# Fitting an antibody to a phage minor tail protein

How does an antibody grip a surface that is partly greasy and partly charged? This site on the minor tail protein from Fromanvirus mixes leucine, methionine and proline with acidic and hydroxyl groups along a helix and the neighboring loops and strands. Burying nonpolar surface pays, but each polar group stripped of water needs a new partner.

Target sequence: MEEYDFALRYEGRMEPEGPWIEVLVPATSLEEAQAGYDLSLPTMEGNENLRNLEVVYTPKIKWSVWPQ

Starting antibody Fv: VH: EVQLLESGGGLEQPGGSLRLSCVVSGFTISDYHMNWVRQAPGKGLEWVAIIPKYTNSEYHADSVKGRFTISRDDSKNTLFLQMNNLRAEDTAVYYCTTGGFGTGDYVYNFWGQGTLVTVSS VL: DIVMTQSPLSLPVSPGEPASISCRSTQSLLHLFEEYLDWYLQKPGQSPQLLIYLASKRYSGVPDRFSGSGSGTYFTLKISRVEAEDFGVYYCVQIGQLPFTFGQGTKLEIK

In silico complex, binder last:
């Protein structure tokens, strides 16, 4: 039973001195998110326009029927 | 100067095992993504496994997961592929490569010459 | 898994003529503000060699007659003037997520 949704999160900017934009890359599992982290981390090193790479998670959304 | 020398290929029966080696000179393998990529005779390329640089993480293609294990011995600068429970569809030339796979470091895109694995009954 | 589809699968050309090969992915290859699409050439009897990385950047030593373009899900490799050493099988590969996946290959052959 999966209680969470996972994603890879990072921040990027289009140019030095520009605003940082948060980017969320959904993953289908923790394993997929961790693989993305391992592959992306070396690419991020030395690129000053990318930062804050993390595996992130949230409780799964639960929908309820609206009372009529 | 840079060499990736694969060995350990050969003829096996289904269910058998082989261990492939890739001896590297000219660079330190833990500083690069290290991959196995295979090519069945007359067919295209298929990624098999990776150890991402600066990690001890091992990732495998679904077609080989549970049967093949990528590993490395940093003291010998050698990459391995342990191949268990071989199947006919594993017949291929196996390449050791730094490739640019999963990274922006394309200065060091090197491939070995490959080693042939044949699985037949 | 991201499926990579190349077209055409066979491309007969005469030396000196241009060539164009396309590659489509089932998902965007944009990651970390780059297009994670590489092009390889495999000459007969040889290991694959990298030509173009990150969709449009030429690898060291690759002649400028090779160029790559595209974004998202559609990418093109062009050879402005085919030379004798250019014949072989061309592969695109996405390297943005596991499993890394190759196109089926395009055989560039003498017409």

Nothing here has been made or assayed: all structures and binding effects are computed predictions.

Antibody residues carry HC (heavy chain) or LC (light chain) and are numbered sequentially along each chain; unprefixed residues belong to the target. Each design is compared with the parent sequence, the best one so far.

At the start, HC CDR-H2 lies against Asp38, Leu39 and Pro42, LC CDR-L3 covers Ala35 and Leu39, and LC CDR-L1 reaches Tyr10 and its surroundings.

## 1. HC G102L and LC L32E

With HC G102L and LC L32E, the predicted effect is negative, and the parent sequence stays. HC Gly102 only grazes Leu39 and Thr43, whereas LC Leu32 nestles among Tyr10, Ser40, Thr43, Met44 and Leu50. The variant cannot be placed reliably. Burying a carboxylate in that largely nonpolar pocket is a plausible cost, though either replacement could contribute.

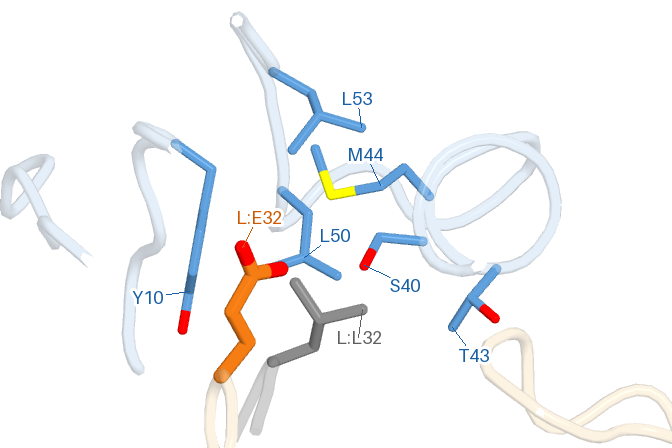
LC L32E, overlaid on the parent's pose near Tyr10, Met44 and Leu50, with the old side chain gray, the new one orange and target residues blue. Throughout, dashed lines are the polar contacts of just the one model drawn; some don't hold up in repeat predictions, and the text doesn't count them.

## 2. HC Y59F and LC L32N

Combining HC Y59F with LC L32N ranks worse and is dropped. HC Tyr59 rests on Ala35 and hydrogen-bonds to Asp38; phenylalanine lacks its hydroxyl. Asparagine is near leucine's size but polar. The variant's pose is too uncertain to show which difference matters.

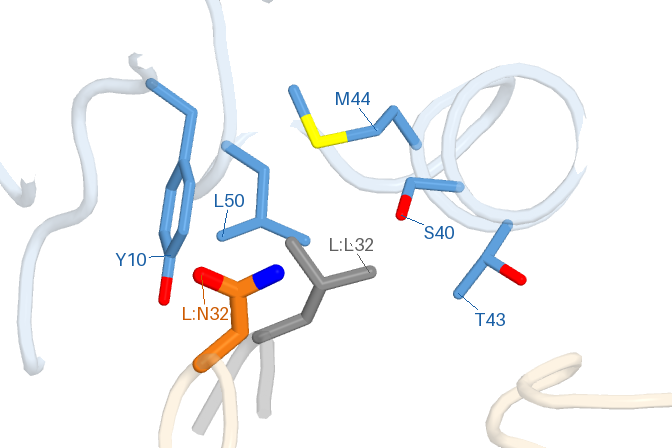
LC L32N, overlaid on the parent's pose near Tyr10, Ser40, Met44 and Leu50.

## 3. HC G99I and G102V

Predicted affinity rises with HC G99I and G102V, and both are kept. HC Ile99, like the glycine, has no lasting target contact, while the HC Val102 backbone now hydrogen-bonds to Thr43. HC His33 gains a bond to the Leu39 backbone and HC Phe101 meets Pro42, although HC Pro52 and LC Leu98 slip off Leu39. Replacing two flexible glycines may steady CDR-H3.

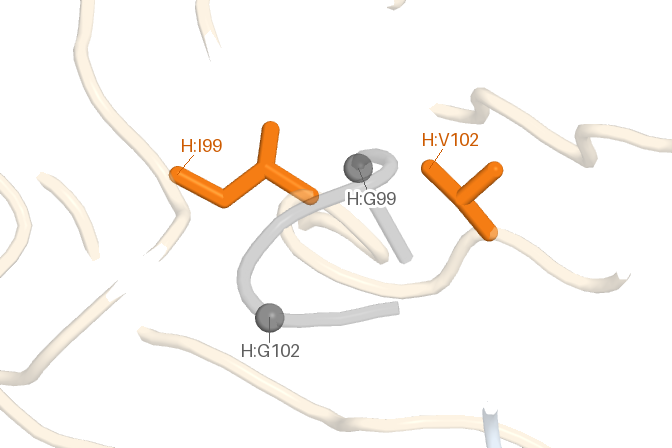
HC G99I and G102V, with the old binder overlaid on the new pose and no target residue near enough to draw.

## 4. HC S57R

HC S57R ranks better and enters the parent sequence. The serine hydrogen-bonds to Asp38; arginine forms a salt bridge with it and also lies along Gln34. HC His33 additionally reaches Pro42. As the only replacement, arginine earns the credit, probably by combining charge complementarity with reach.

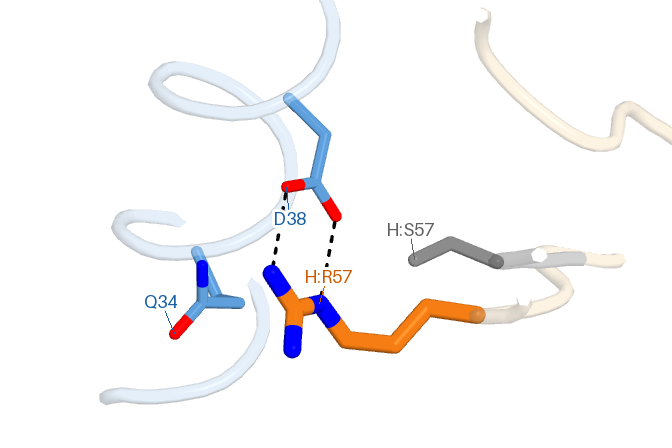
HC S57R with Gln34 and Asp38.

## 5. HC Y54W and R57L

For HC Y54W with R57L, predicted affinity falls, so neither is retained. HC Tyr54 covers Pro42 and hydrogen-bonds to Glu45; tryptophan adds contact with Leu41 but loses that bond. HC Leu57 keeps Gln34 but gives up the Asp38 salt bridge, and HC Tyr59 loses a bond to the Ala35 backbone. Extra nonpolar surface apparently cannot repay these polar losses.

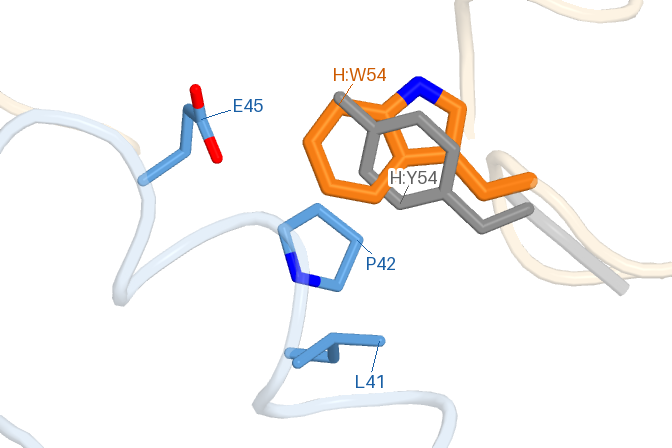
HC Y54W with Leu41, Pro42 and Glu45.

## 6. HC H33W and V102P

The design carrying HC H33W and V102P ranks worse and is set aside. Tryptophan covers Leu39 and Pro42, as histidine does. Proline, which has no backbone NH, loses the hydrogen bond to Thr43. That loss may outweigh new packing elsewhere on Glu31, Ala35 and Leu39, but the larger ring could also be responsible.

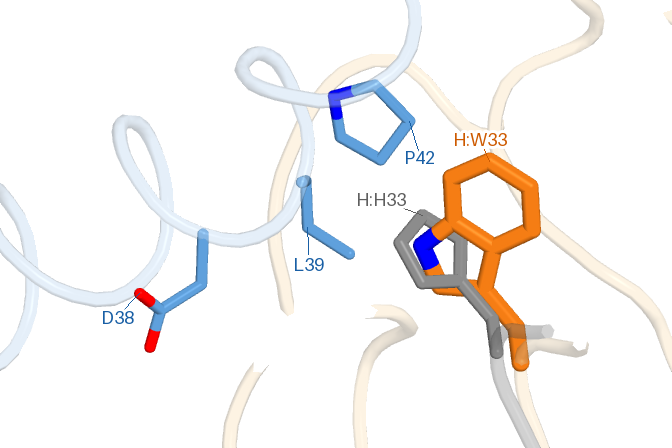
HC H33W with Asp38, Leu39 and Pro42.

## 7. LC Y36F and G96V

LC Y36F and G96V have a positive predicted effect and are carried forward. LC Phe36 settles against Thr43, which the tyrosine only brushes. LC Val96 remains as marginal to Leu39 as the glycine, and HC Phe101 leaves Pro42. A closer fit at Thr43 may help, though these contacts explain little.

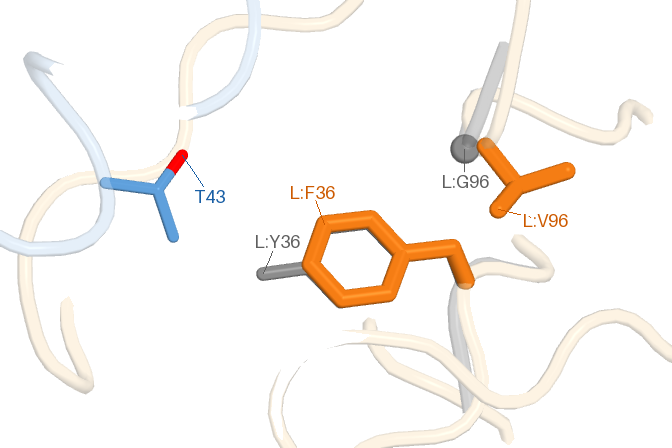
LC Y36F and G96V with Thr43.

## 8. HC G104Y

HC G104Y leaves predicted affinity about level, and the parent sequence stands. The glycine skims Thr43, whereas tyrosine reaches Gly46 and Asn47, and HC Phe101 returns to Pro42. More contact need not improve a design, perhaps especially on a polar loop.

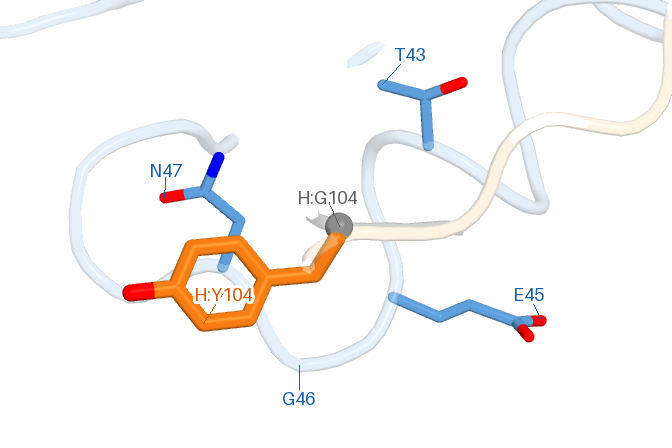
HC G104Y with Thr43, Glu45, Gly46 and Asn47.

## 9. HC N109D and LC Q97R

Together, HC N109D and LC Q97R rank better, giving a new parent sequence. Neither residue at HC 109 holds a target contact. LC Arg97 grazes Leu39, as the glutamine does, and now Glu32, without a salt bridge. HC Phe101 regains Pro42, and HC Gly104 bonds backbone to backbone with Glu45. The benefit may come indirectly, through loop shape or attraction to an acidic target.

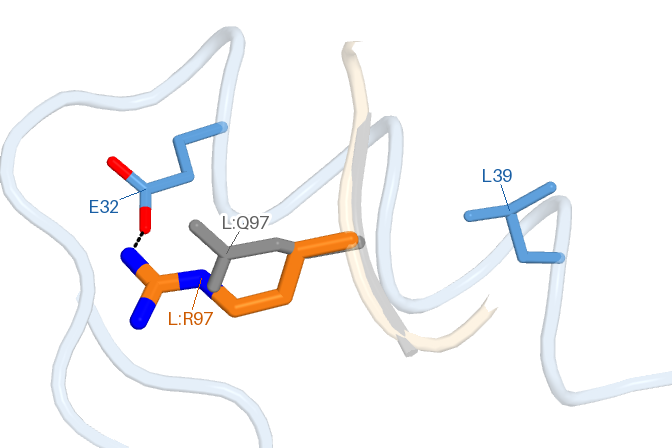
LC Q97R with Glu32 and Leu39.

## 10. HC Y54G and G104T

The predicted effect of HC Y54G with G104T is roughly neutral, and the pair is not adopted. Removing the tyrosine ends its contacts with Pro42 and Glu45. HC Thr104 loses the glycine's backbone bonds to Thr43 and Glu45 and only brushes Asn47, while HC Thr103 releases the Pro42 backbone. The contacts do not explain why these losses cost so little.

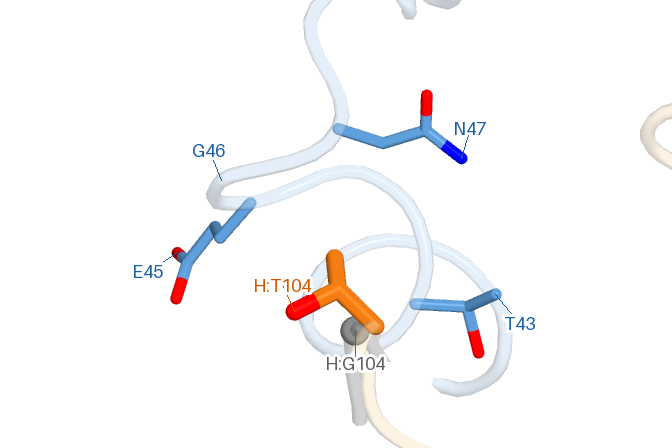
HC G104T with Thr43, Glu45, Gly46 and Asn47.

## 11. HC R57A and LC H31L

Predicted affinity falls sharply with HC R57A and LC H31L, and both are discarded. Alanine loses the Asp38 salt bridge and the Gln34 contact. LC Leu31 still touches Tyr10 but cannot replace histidine's hydrogen bond to Ser40. HC Tyr59, Thr103 and Gly104 also lose bonds to the target backbone. Removing polar partners in both chains probably loosens the whole interface.

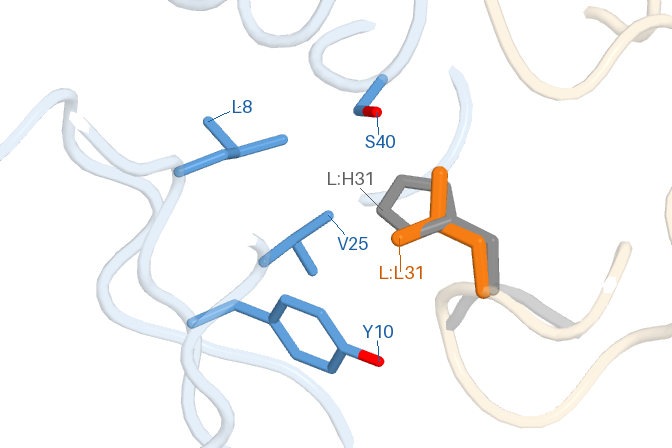
LC H31L with Leu8, Tyr10, Val25 and Ser40.

## 12. HC Y54G and LC E34K

Pairing HC Y54G with LC E34K ranks better, and both join the parent sequence. Contacts from HC 54 again disappear, while LC Lys34 rests on Thr43, where the glutamate has no lasting contact. HC Val102 gains a backbone bond to Thr43 as HC Thr103 and Gly104 lose backbone bonds, and HC Tyr59 reaches Glu31. Charge reversal plausibly suits this acidic target, but lysine is never tried alone.

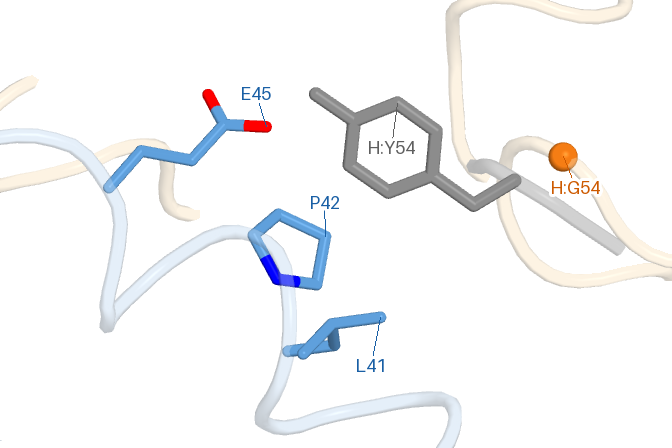
HC Y54G with Leu41, Pro42 and Glu45.

## 13. HC V102S

HC V102S ranks about the same, so valine stays. Serine keeps a backbone hydrogen bond to Thr43 but loses the other one and valine's packing, while LC Phe36 moves against Thr43. This suggests that the backbone matters more here than the side chain.

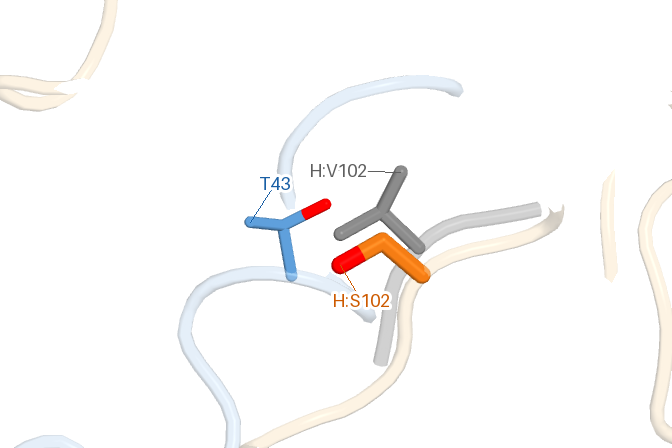
HC V102S with Thr43.

## 14. LC L32Y

LC L32Y has a strongly negative predicted effect and is rejected. Tyrosine keeps leucine's backbone bond to Tyr10 and most of its packing, adding Leu53 and a hydrogen bond to Ser40. However, it leaves Thr43, LC His31 loses Ser40, and LC Leu98 loses Leu39. The ring is probably too large to fit without displacing its neighbors.

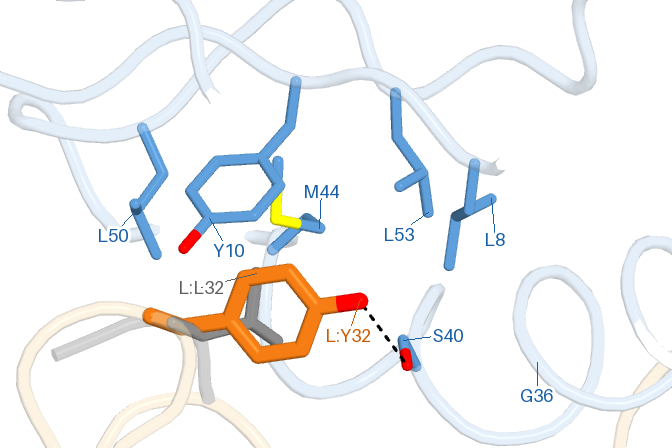
LC L32Y with Tyr10, Ser40, Met44, Leu50 and Leu53.

## 15. HC Y59L and LC L98I

With HC Y59L and LC L98I, predicted affinity falls, and the parent sequence is unchanged. LC Ile98 covers Leu39 just as leucine does. HC Leu59 preserves packing on Glu31 and Ala35 but forfeits hydrogen bonds to Asp38 and the Ala35 backbone. The missing hydroxyl is the likelier cause, consistent with design 2.

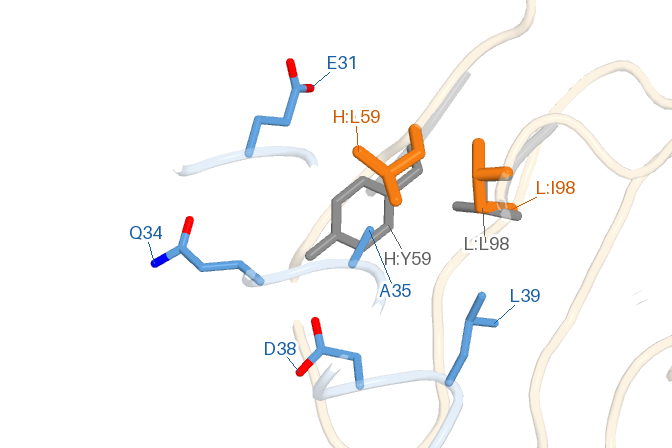
HC Y59L and LC L98I with Glu31, Ala35, Asp38 and Leu39.

## 16. HC R57H and LC L32F

HC R57H plus LC L32F ranks far worse and is not kept. Histidine reduces the Asp38 salt bridge to a hydrogen bond and leaves Gln34. Phenylalanine retains leucine's contacts and adds Leu53, yet HC Lys53 loses its salt bridge to Glu45, and HC Tyr59 loses Glu31 and its Ala35 backbone bond. Weaker charge pairing and a crowded pocket may both contribute.

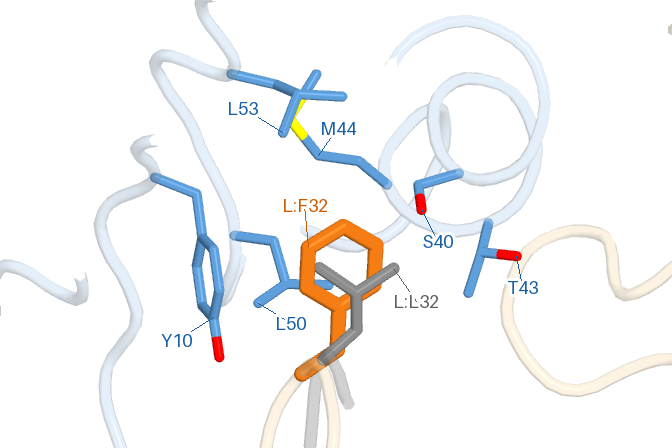
LC L32F with Tyr10, Thr43, Met44, Leu50 and Leu53.

## What the predictions favor

Design 12 is best overall, ranking far above the start with a confidently modelled interface. It carries HC Y54G, S57R, G99I, G102V and N109D, and LC E34K, Y36F, G96V and Q97R.

Its sequence: VH: EVQLLESGGGLEQPGGSLRLSCVVSGFTISDYHMNWVRQAPGKGLEWVAIIPKGTNREYHADSVKGRFTISRDDSKNTLFLQMNNLRAEDTAVYYCTTIGFVTGDYVYDFWGQGTLVTVSS VL: DIVMTQSPLSLPVSPGEPASISCRSTQSLLHLFKEFLDWYLQKPGQSPQLLIYLASKRYSGVPDRFSGSGSGTYFTLKISRVEAEDFGVYYCVQIVRLPFTFGQGTKLEIK

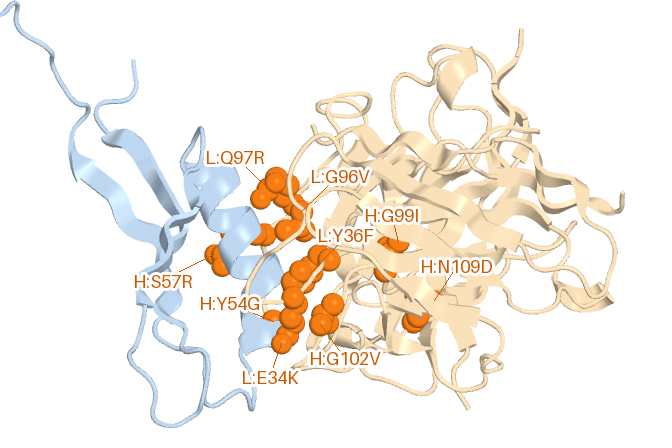
The whole final complex, with the target pale blue, the binder pale orange and side chains that differ from the start as orange spheres.

The predictions favor positive charge and hydrogen-bond donors opposite the target's acids. HC Arg57 at Asp38 has the clearest support, joined by the hydroxyl of HC Tyr59; HC Lys53 pairs with Glu45. LC His31 supplies a polar partner for Ser40.

The pocket lined by Tyr10, Met44 and Leu50 favors the medium-sized aliphatic LC Leu32. Leu39 is covered by HC His33, LC Leu98 and LC Phe100, and the Gly12–Met14 stretch by LC Phe33. Around Pro42 and Thr43, CDR-H3 contributes HC Phe101 and backbone hydrogen bonds, with valine or serine serving at HC 102. HC 54 and 104 appear tolerant.

The changes to avoid are aromatic or polar residues at LC 32, loss of the HC 57 charge or HC 59 hydroxyl, and proline at HC 102. Of these, only tyrosine at LC 32 is tried alone; the other cautions are inferred from paired replacements.